# Reading a minibinder interface on a RelE/ParE family toxin

A histidine sits next to the C-terminus of our target, a type II toxin-antitoxin system RelE/ParE family toxin from Cryobacterium. It marks one side of a site built from strands, loops and part of a helix, which a 76-residue minibinder meets mainly through its helices 3 and 4.

Target sequence: MSFTLLLTREAASGLSILETKPQLVGRLKRVRTALGRLQLNPDDPALRSHKYVSLAGKKGEAVWDSYIEHRTPTAGRIYWHYGPGLDRITVVIITPHP

Starting binder: SREEVIKFFRETIARLKKEGKEEIYEILKEGLKIFLETGDLNKAKDYVIANLSKLLIKYGDSKEIPELIVKVTWLD

This is the structural model for those sequences.
Amino acid sequence: MSFTLLLTREAASGLSILETKPQLVGRLKRVRTALGRLQLNPDDPALRSHKYVSLAGKKGEAVWDSYIEHRTPTAGRIYWHYGPGLDRITVVIITPHP
Amino acid sequence: SREEVIKFFRETIARLKKEGKEEIYEILKEGLKIFLETGDLNKAKDYVIANLSKLLIKYGDSKEIPELIVKVTWLD
Repeated sequence: MSFTLLLTREAASGLSILETKPQLVGRLKRVRTALGRLQLNPDDPALRSHKYVSLAGKKGEAVWDSYIEHRTPTAGRIYWHYGPGLDRITVVIITPHP
Repeated sequence: SREEVIKFFRETIARLKKEGKEEIYEILKEGLKIFLETGDLNKAKDYVIANLSKLLIKYGDSKEIPELIVKVTWLD
């Protein structure tokens, strides 16, 4: 079963900026691919998801850190948590924020 | 709430000053200034997140910077 992705305003804003800048089309494609993987299976090996033990969501949810790609020191990340609910994932922020 | 937002900024800036983390707390100071002058939390949050992201590009292995970005995201 796939997840419904819920984006914070801040995550959606970052994605929207990528969508408006032609020079960022490569990054946009990689972000969309990573979000698709997250939606289908957070355990996808390409995401290298791991729990970020010092962070919590608004209601104490464990926050996870997933890679968009891992080719450079500036590789982007997705910070997210499970919920609210059993079949949803909240995308907290996508870094770096353009 | 307004009070909770101001409290977050002031407490975090004070802690970072004690730790000598000038690049980080200067970003938070400007974010607080934007919030106090405009009343626009989203504008302040967007400023802080974008500039912390620039530092994260520069300091790619920081755990503190992503933590602040997430905490700022939750301000409401």

All structures and binding outcomes here are computed, and none has been checked by experiment. Each round makes one substitution in the reference, meaning the best design so far.

## Helix 4 over the target's strands

Round 1. Swapping in P66N is predicted to make the design a stronger binder. The binder's Pro66 rests against target Tyr52 and Tyr79. Asn66 leaves Tyr52, stays against Tyr79 and forms a hydrogen bond to target Thr95. Among other shifts, binder Asp61 gains a salt bridge to target Arg77, and binder Leu56 and Lys71 reach target Pro96 and Leu55, respectively.

An amide plausibly suits the nearby threonine hydroxyl, and removing proline may also relax the helix. P66N is carried forward.

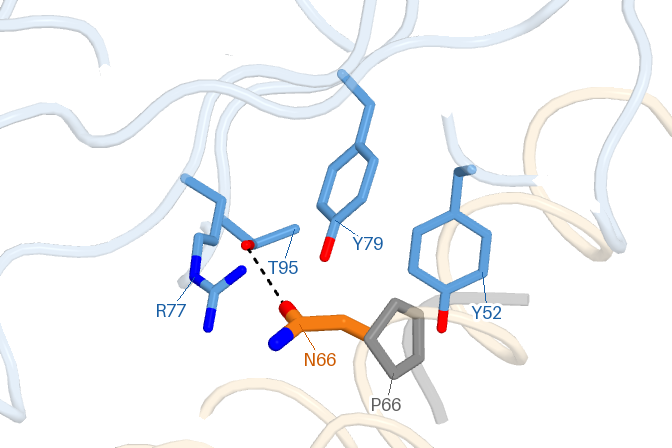
P66N, with the old side chain in gray, the new one in orange, and target Tyr52, Arg77, Tyr79 and Thr95 in blue. Here and below, any dashes link polar atoms that lie close in one sampled model; the text counts only contacts that most of the models share.

## Helix 3 and the target's C-terminal tail

Round 2. The I57E variant is modelled as affinity-neutral. Glutamate keeps isoleucine's contact with target Pro96 and adds a salt bridge to target Arg27. The cost of taking water away from the charges may cancel the benefit of pairing them. The reference keeps Ile57.

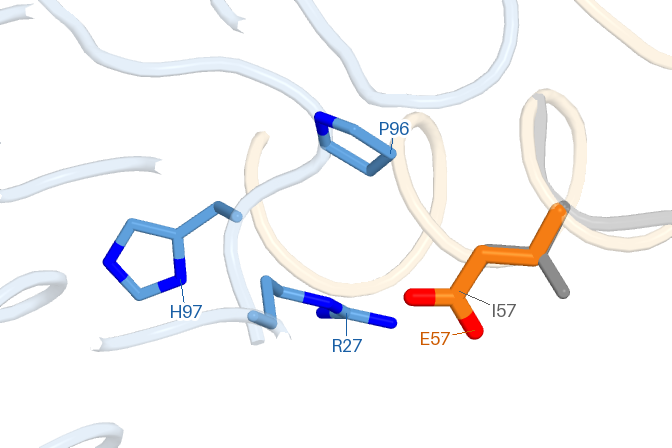
I57E beside target Arg27, Pro96 and His97.

Round 3. The predicted outcome of I49H is a loss of binding. Histidine touches target Glu10 and His97, just as isoleucine does. Elsewhere, binder Leu56 loses target Pro96, and the hydrogen bond from binder Asn66 moves from target Thr95 to Tyr79. A flat, polar ring may seat the helices less well than a branched hydrocarbon, so Ile49 stays.

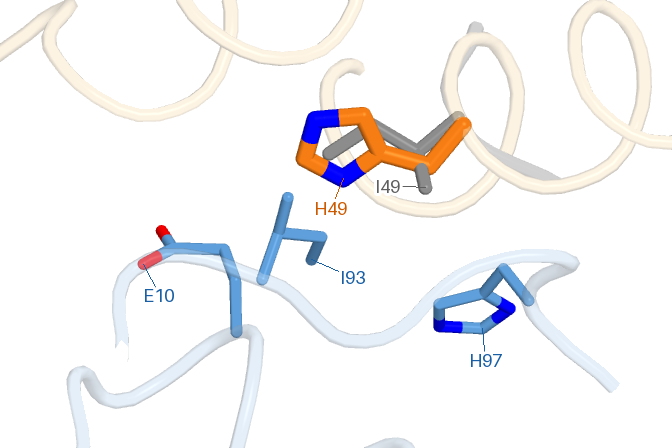
I49H among target Glu10, Ile93 and His97.

Round 4. Consider D46W, which is expected to worsen binding greatly. The binder's Asp46 forms a salt bridge with target Arg9. Tryptophan gives that up to lie against target Ser13 and His97, while binder Asn42 and Ile49 lose their packing against target Arg9 and Glu10, respectively. The new aromatic surface apparently cannot repay the lost charge pair, and the substitution is dropped.

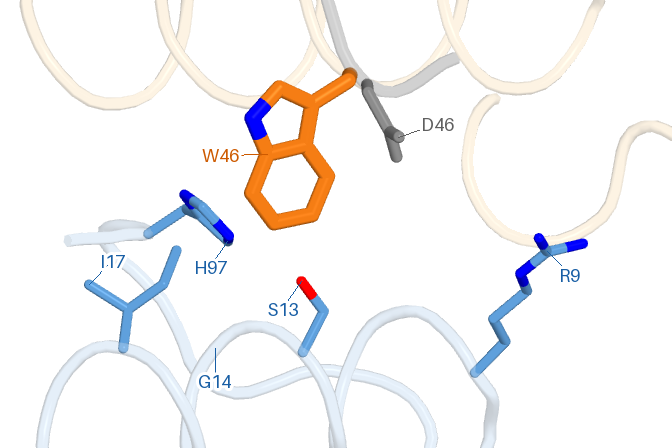
D46W with target Arg9, Ser13, Gly14, Ile17 and His97.

Round 5. If I49Y is applied, predicted binding falls sharply. Tyrosine keeps target His97, reaches Ile93 and forms a hydrogen bond to the Ile94 backbone, but it loses isoleucine's contact with Glu10. The added contacts look attractive and do not explain so large a drop. Perhaps the ring is too bulky for this space. The reference is unchanged.

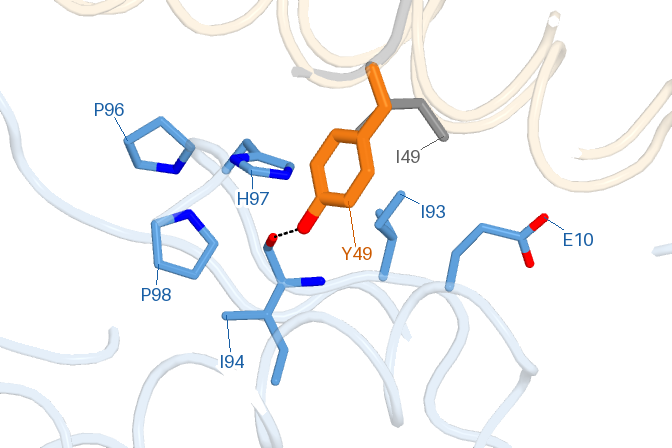
I49Y surrounded by target Glu10, Ile93, Ile94 and His97.

## Helix 4, from the strands to the Tyr52–Lys58 loop of the target

Round 6. The I69R mutant is classed by prediction as strongly affinity-reducing. The binder's Ile69 lies on target Ile93 and Thr95. With arginine, the complex cannot be modelled reliably, so there are no new contacts to interpret. A long, charged side chain is probably a poor match for this largely nonpolar patch. Ile69 is retained.

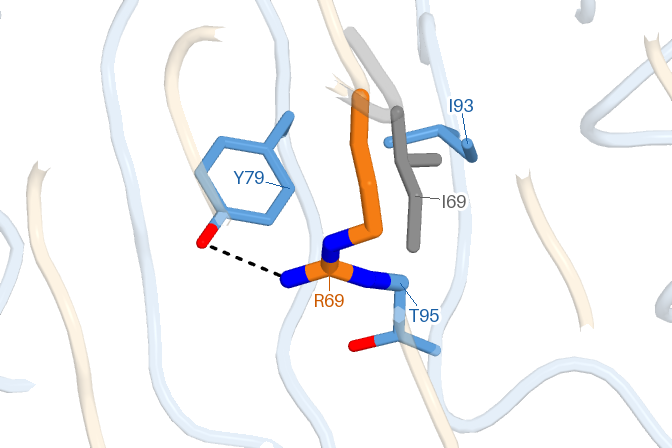
I69R with target Tyr79, Ile93 and Thr95.

Round 7. Swapping in W74L gives a stronger predicted binder. In the reference, Trp74 touches target Gly57, Lys58, His81 and Val92 and forms a hydrogen bond to the Ala56 backbone. Leucine keeps only Gly57, Lys58 and Val92. However, binder Thr73 now reaches target Ile93, binder Asp76 settles against target Lys58, and binder Lys45 no longer sits near the like charge of target Arg9.

The smaller side chain may let its neighbours fit more closely. W74L joins P66N in the reference.

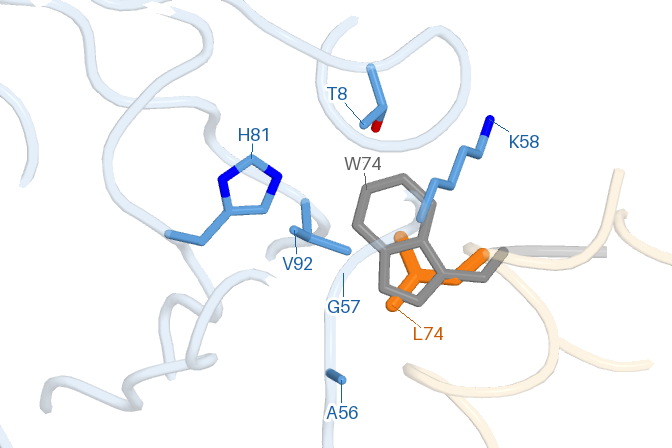
W74L near target Ala56, Gly57, Lys58, His81 and Val92.

Round 8. In the modelled complex, E67V is an affinity-neutral change. Like glutamate, valine lies against target Tyr52 and Leu55, but it cannot make the hydrogen bond to Ser54. The backbone hydrogen bond from binder Lys63 to target Tyr52 also disappears. Packing seems to be the main job of position 67, and the reference keeps its glutamate.

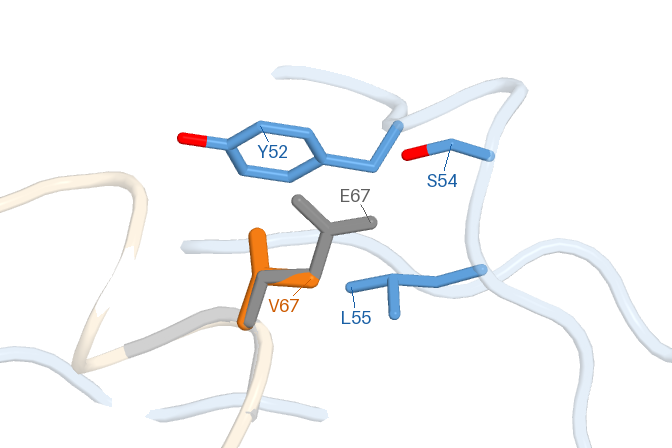
E67V alongside target Tyr52, Ser54 and Leu55.

Round 9. The computed outcome of D76N is no real change in binding. At the binder's C-terminus, just beyond helix 4, both side chains touch target Lys58. The negative charge therefore appears to add little here. Asp76 remains.

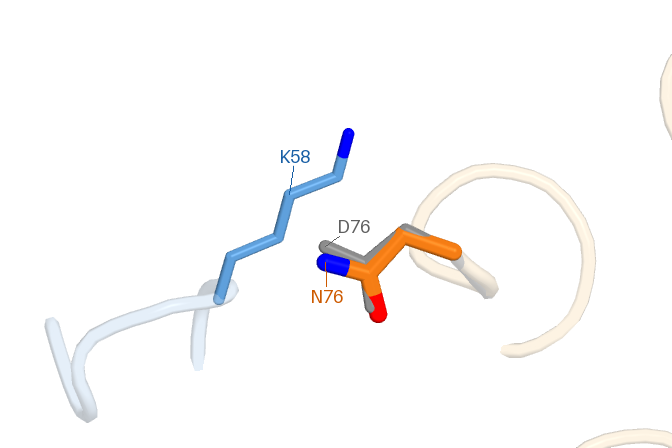
D76N next to target Lys58.

## Helix 3 against target Pro96 and His97

Round 10. Consider I49M, which is predicted to weaken binding. In the current reference, Ile49 spans target Glu10, Ile93 and His97. Methionine holds only Glu10, and binder Thr73 loses target Ile93 as well. Together with histidine and tyrosine, this suggests that the position needs isoleucine's compact, branched shape as well as its hydrophobicity. Methionine is set aside.

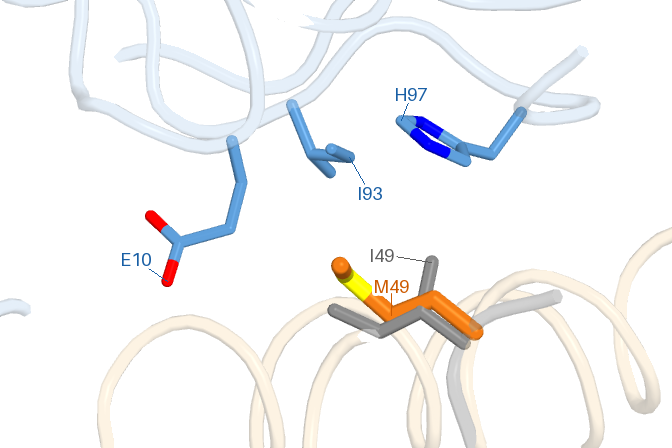
I49M with target Glu10, Ile93 and His97.

Round 11. If I57E is applied again, now with Leu74 present, predicted binding stays flat. Either side chain touches target Pro96, and this time no salt bridge to Arg27 forms. The same outcome with and without that bridge suggests it is worth little. Ile57 stays.

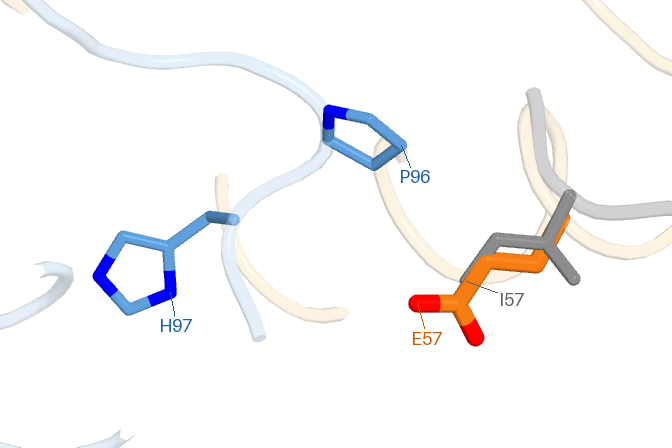
I57E beside target Pro96 and His97.

## Helix 4 around target Val92

Round 12. The L74Y mutant is computed to be affinity-reducing. Tyrosine meets the same target residues as leucine: Gly57, Lys58 and Val92. Around it, the shifts of round 7 reverse. Binder Thr73 and Asp76 lose their packing against target Ile93 and Lys58, and binder Lys45 again approaches target Arg9. Both aromatic residues thus trail leucine, plausibly because of their bulk, and Leu74 is kept.

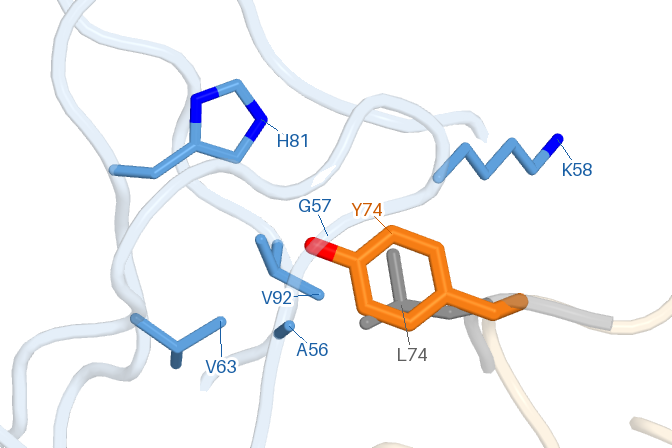
L74Y among target Gly57, Lys58, Val63, His81 and Val92.

Round 13. Swapping in T73I is expected to leave a far weaker binder. Isoleucine retains threonine's contacts with target Glu10, Val92 and Ile93 and adds Thr8. Elsewhere, binder Ile49 loses target Ile93, while target Thr95 loses both its hydrogen bond with binder Asn66 and its contact with binder Ile69. The larger side chain may lever the binder away from the strands. Thr73 remains.

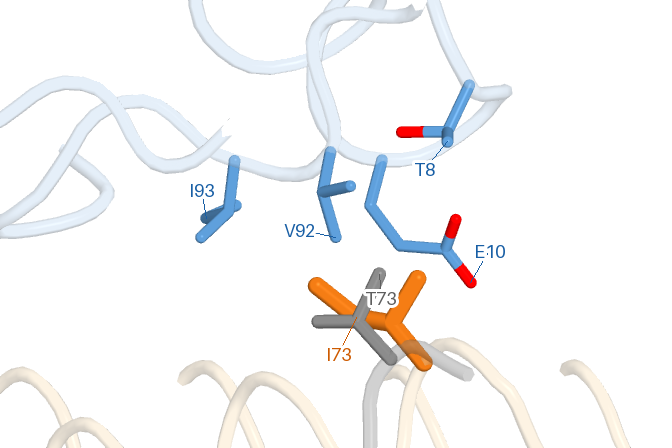
T73I against target Thr8, Glu10, Val92 and Ile93.

## Helix 4 beside the target's tyrosines

Round 14. The K63R variant is predicted to be affinity-neutral. The binder's Lys63 leans on target Tyr52 and makes a backbone hydrogen bond to it, whereas arginine keeps only the packing. As in round 8, that bond appears dispensable. The reference keeps Lys63.

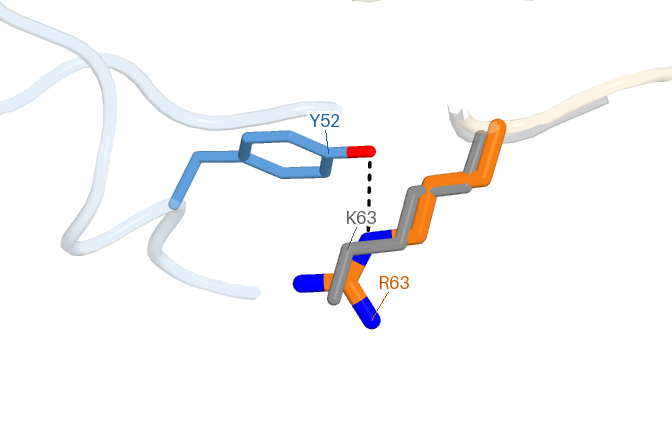
K63R next to target Tyr52.

Round 15. The modelled outcome of N66Y is a large loss of binding. Tyrosine stays against target Tyr79 and spreads onto Arg77 and Thr95, but asparagine's hydrogen bond to Thr95 is gone. Bulk seems a poor replacement for a well-placed polar group, so Asn66 is retained.

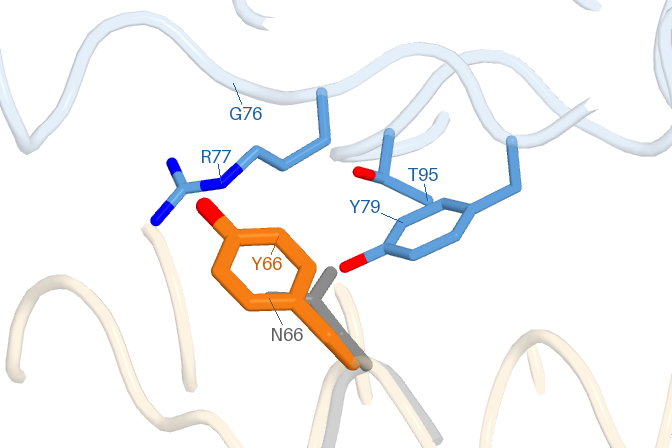
N66Y with target Gly76, Arg77, Tyr79 and Thr95.

Round 16. Consider N66Q, which is expected to leave binding about where it is. Glutamine preserves the packing against target Tyr79 and the hydrogen bond to Thr95. It adds hydrogen bonds to Tyr79 and the target's Ala75 backbone, without evident benefit. Both amides bond to Thr95 while proline and tyrosine do not, which suggests that this is the useful interaction. The reference keeps Asn66.

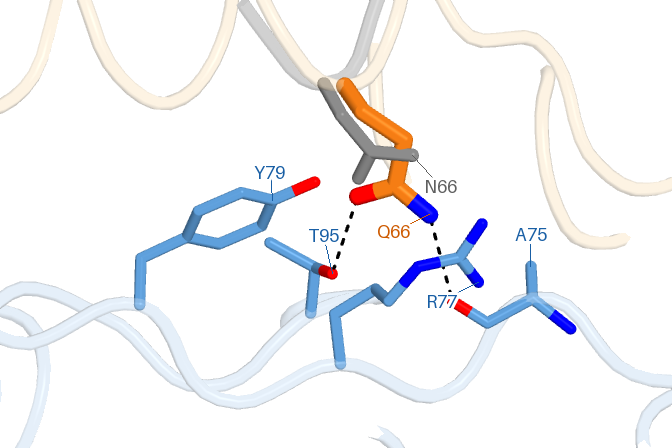
N66Q near target Ala75, Arg77, Tyr79 and Thr95.

## The whole interface

The best design overall is P66N+W74L, which is predicted to bind far better than the starting design and has a confidently modelled interface.

Final binder: SREEVIKFFRETIARLKKEGKEEIYEILKEGLKIFLETGDLNKAKDYVIANLSKLLIKYGDSKEINELIVKVTLLD

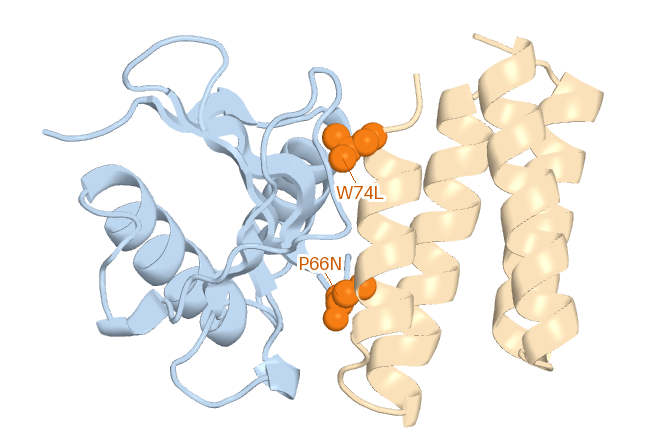
The final complex, with the target in pale blue, the binder in pale orange and the side chains changed by P66N+W74L as orange spheres.

On binder helix 4, the predictions favor an amide at position 66 to pair with target Thr95, and nonpolar Ile69 over target Ile93 and Thr95. Near target Val92, they favor a small threonine at 73 and leucine at 74. On helix 3, they favor Asp46 opposite target Arg9, and branched Ile49 between target Glu10, Ile93 and His97. Binder positions 57, 63, 67 and 76 tolerate the replacements tried, all of which preserve the local packing.

The predictions argue against aromatic rings at binder positions 46, 49, 66 and 74, and against methionine at 49, arginine at 69 and isoleucine at 73. At the centre of this site they favor compact side chains that leave neighbouring contacts intact, even where a larger one would touch more of the target.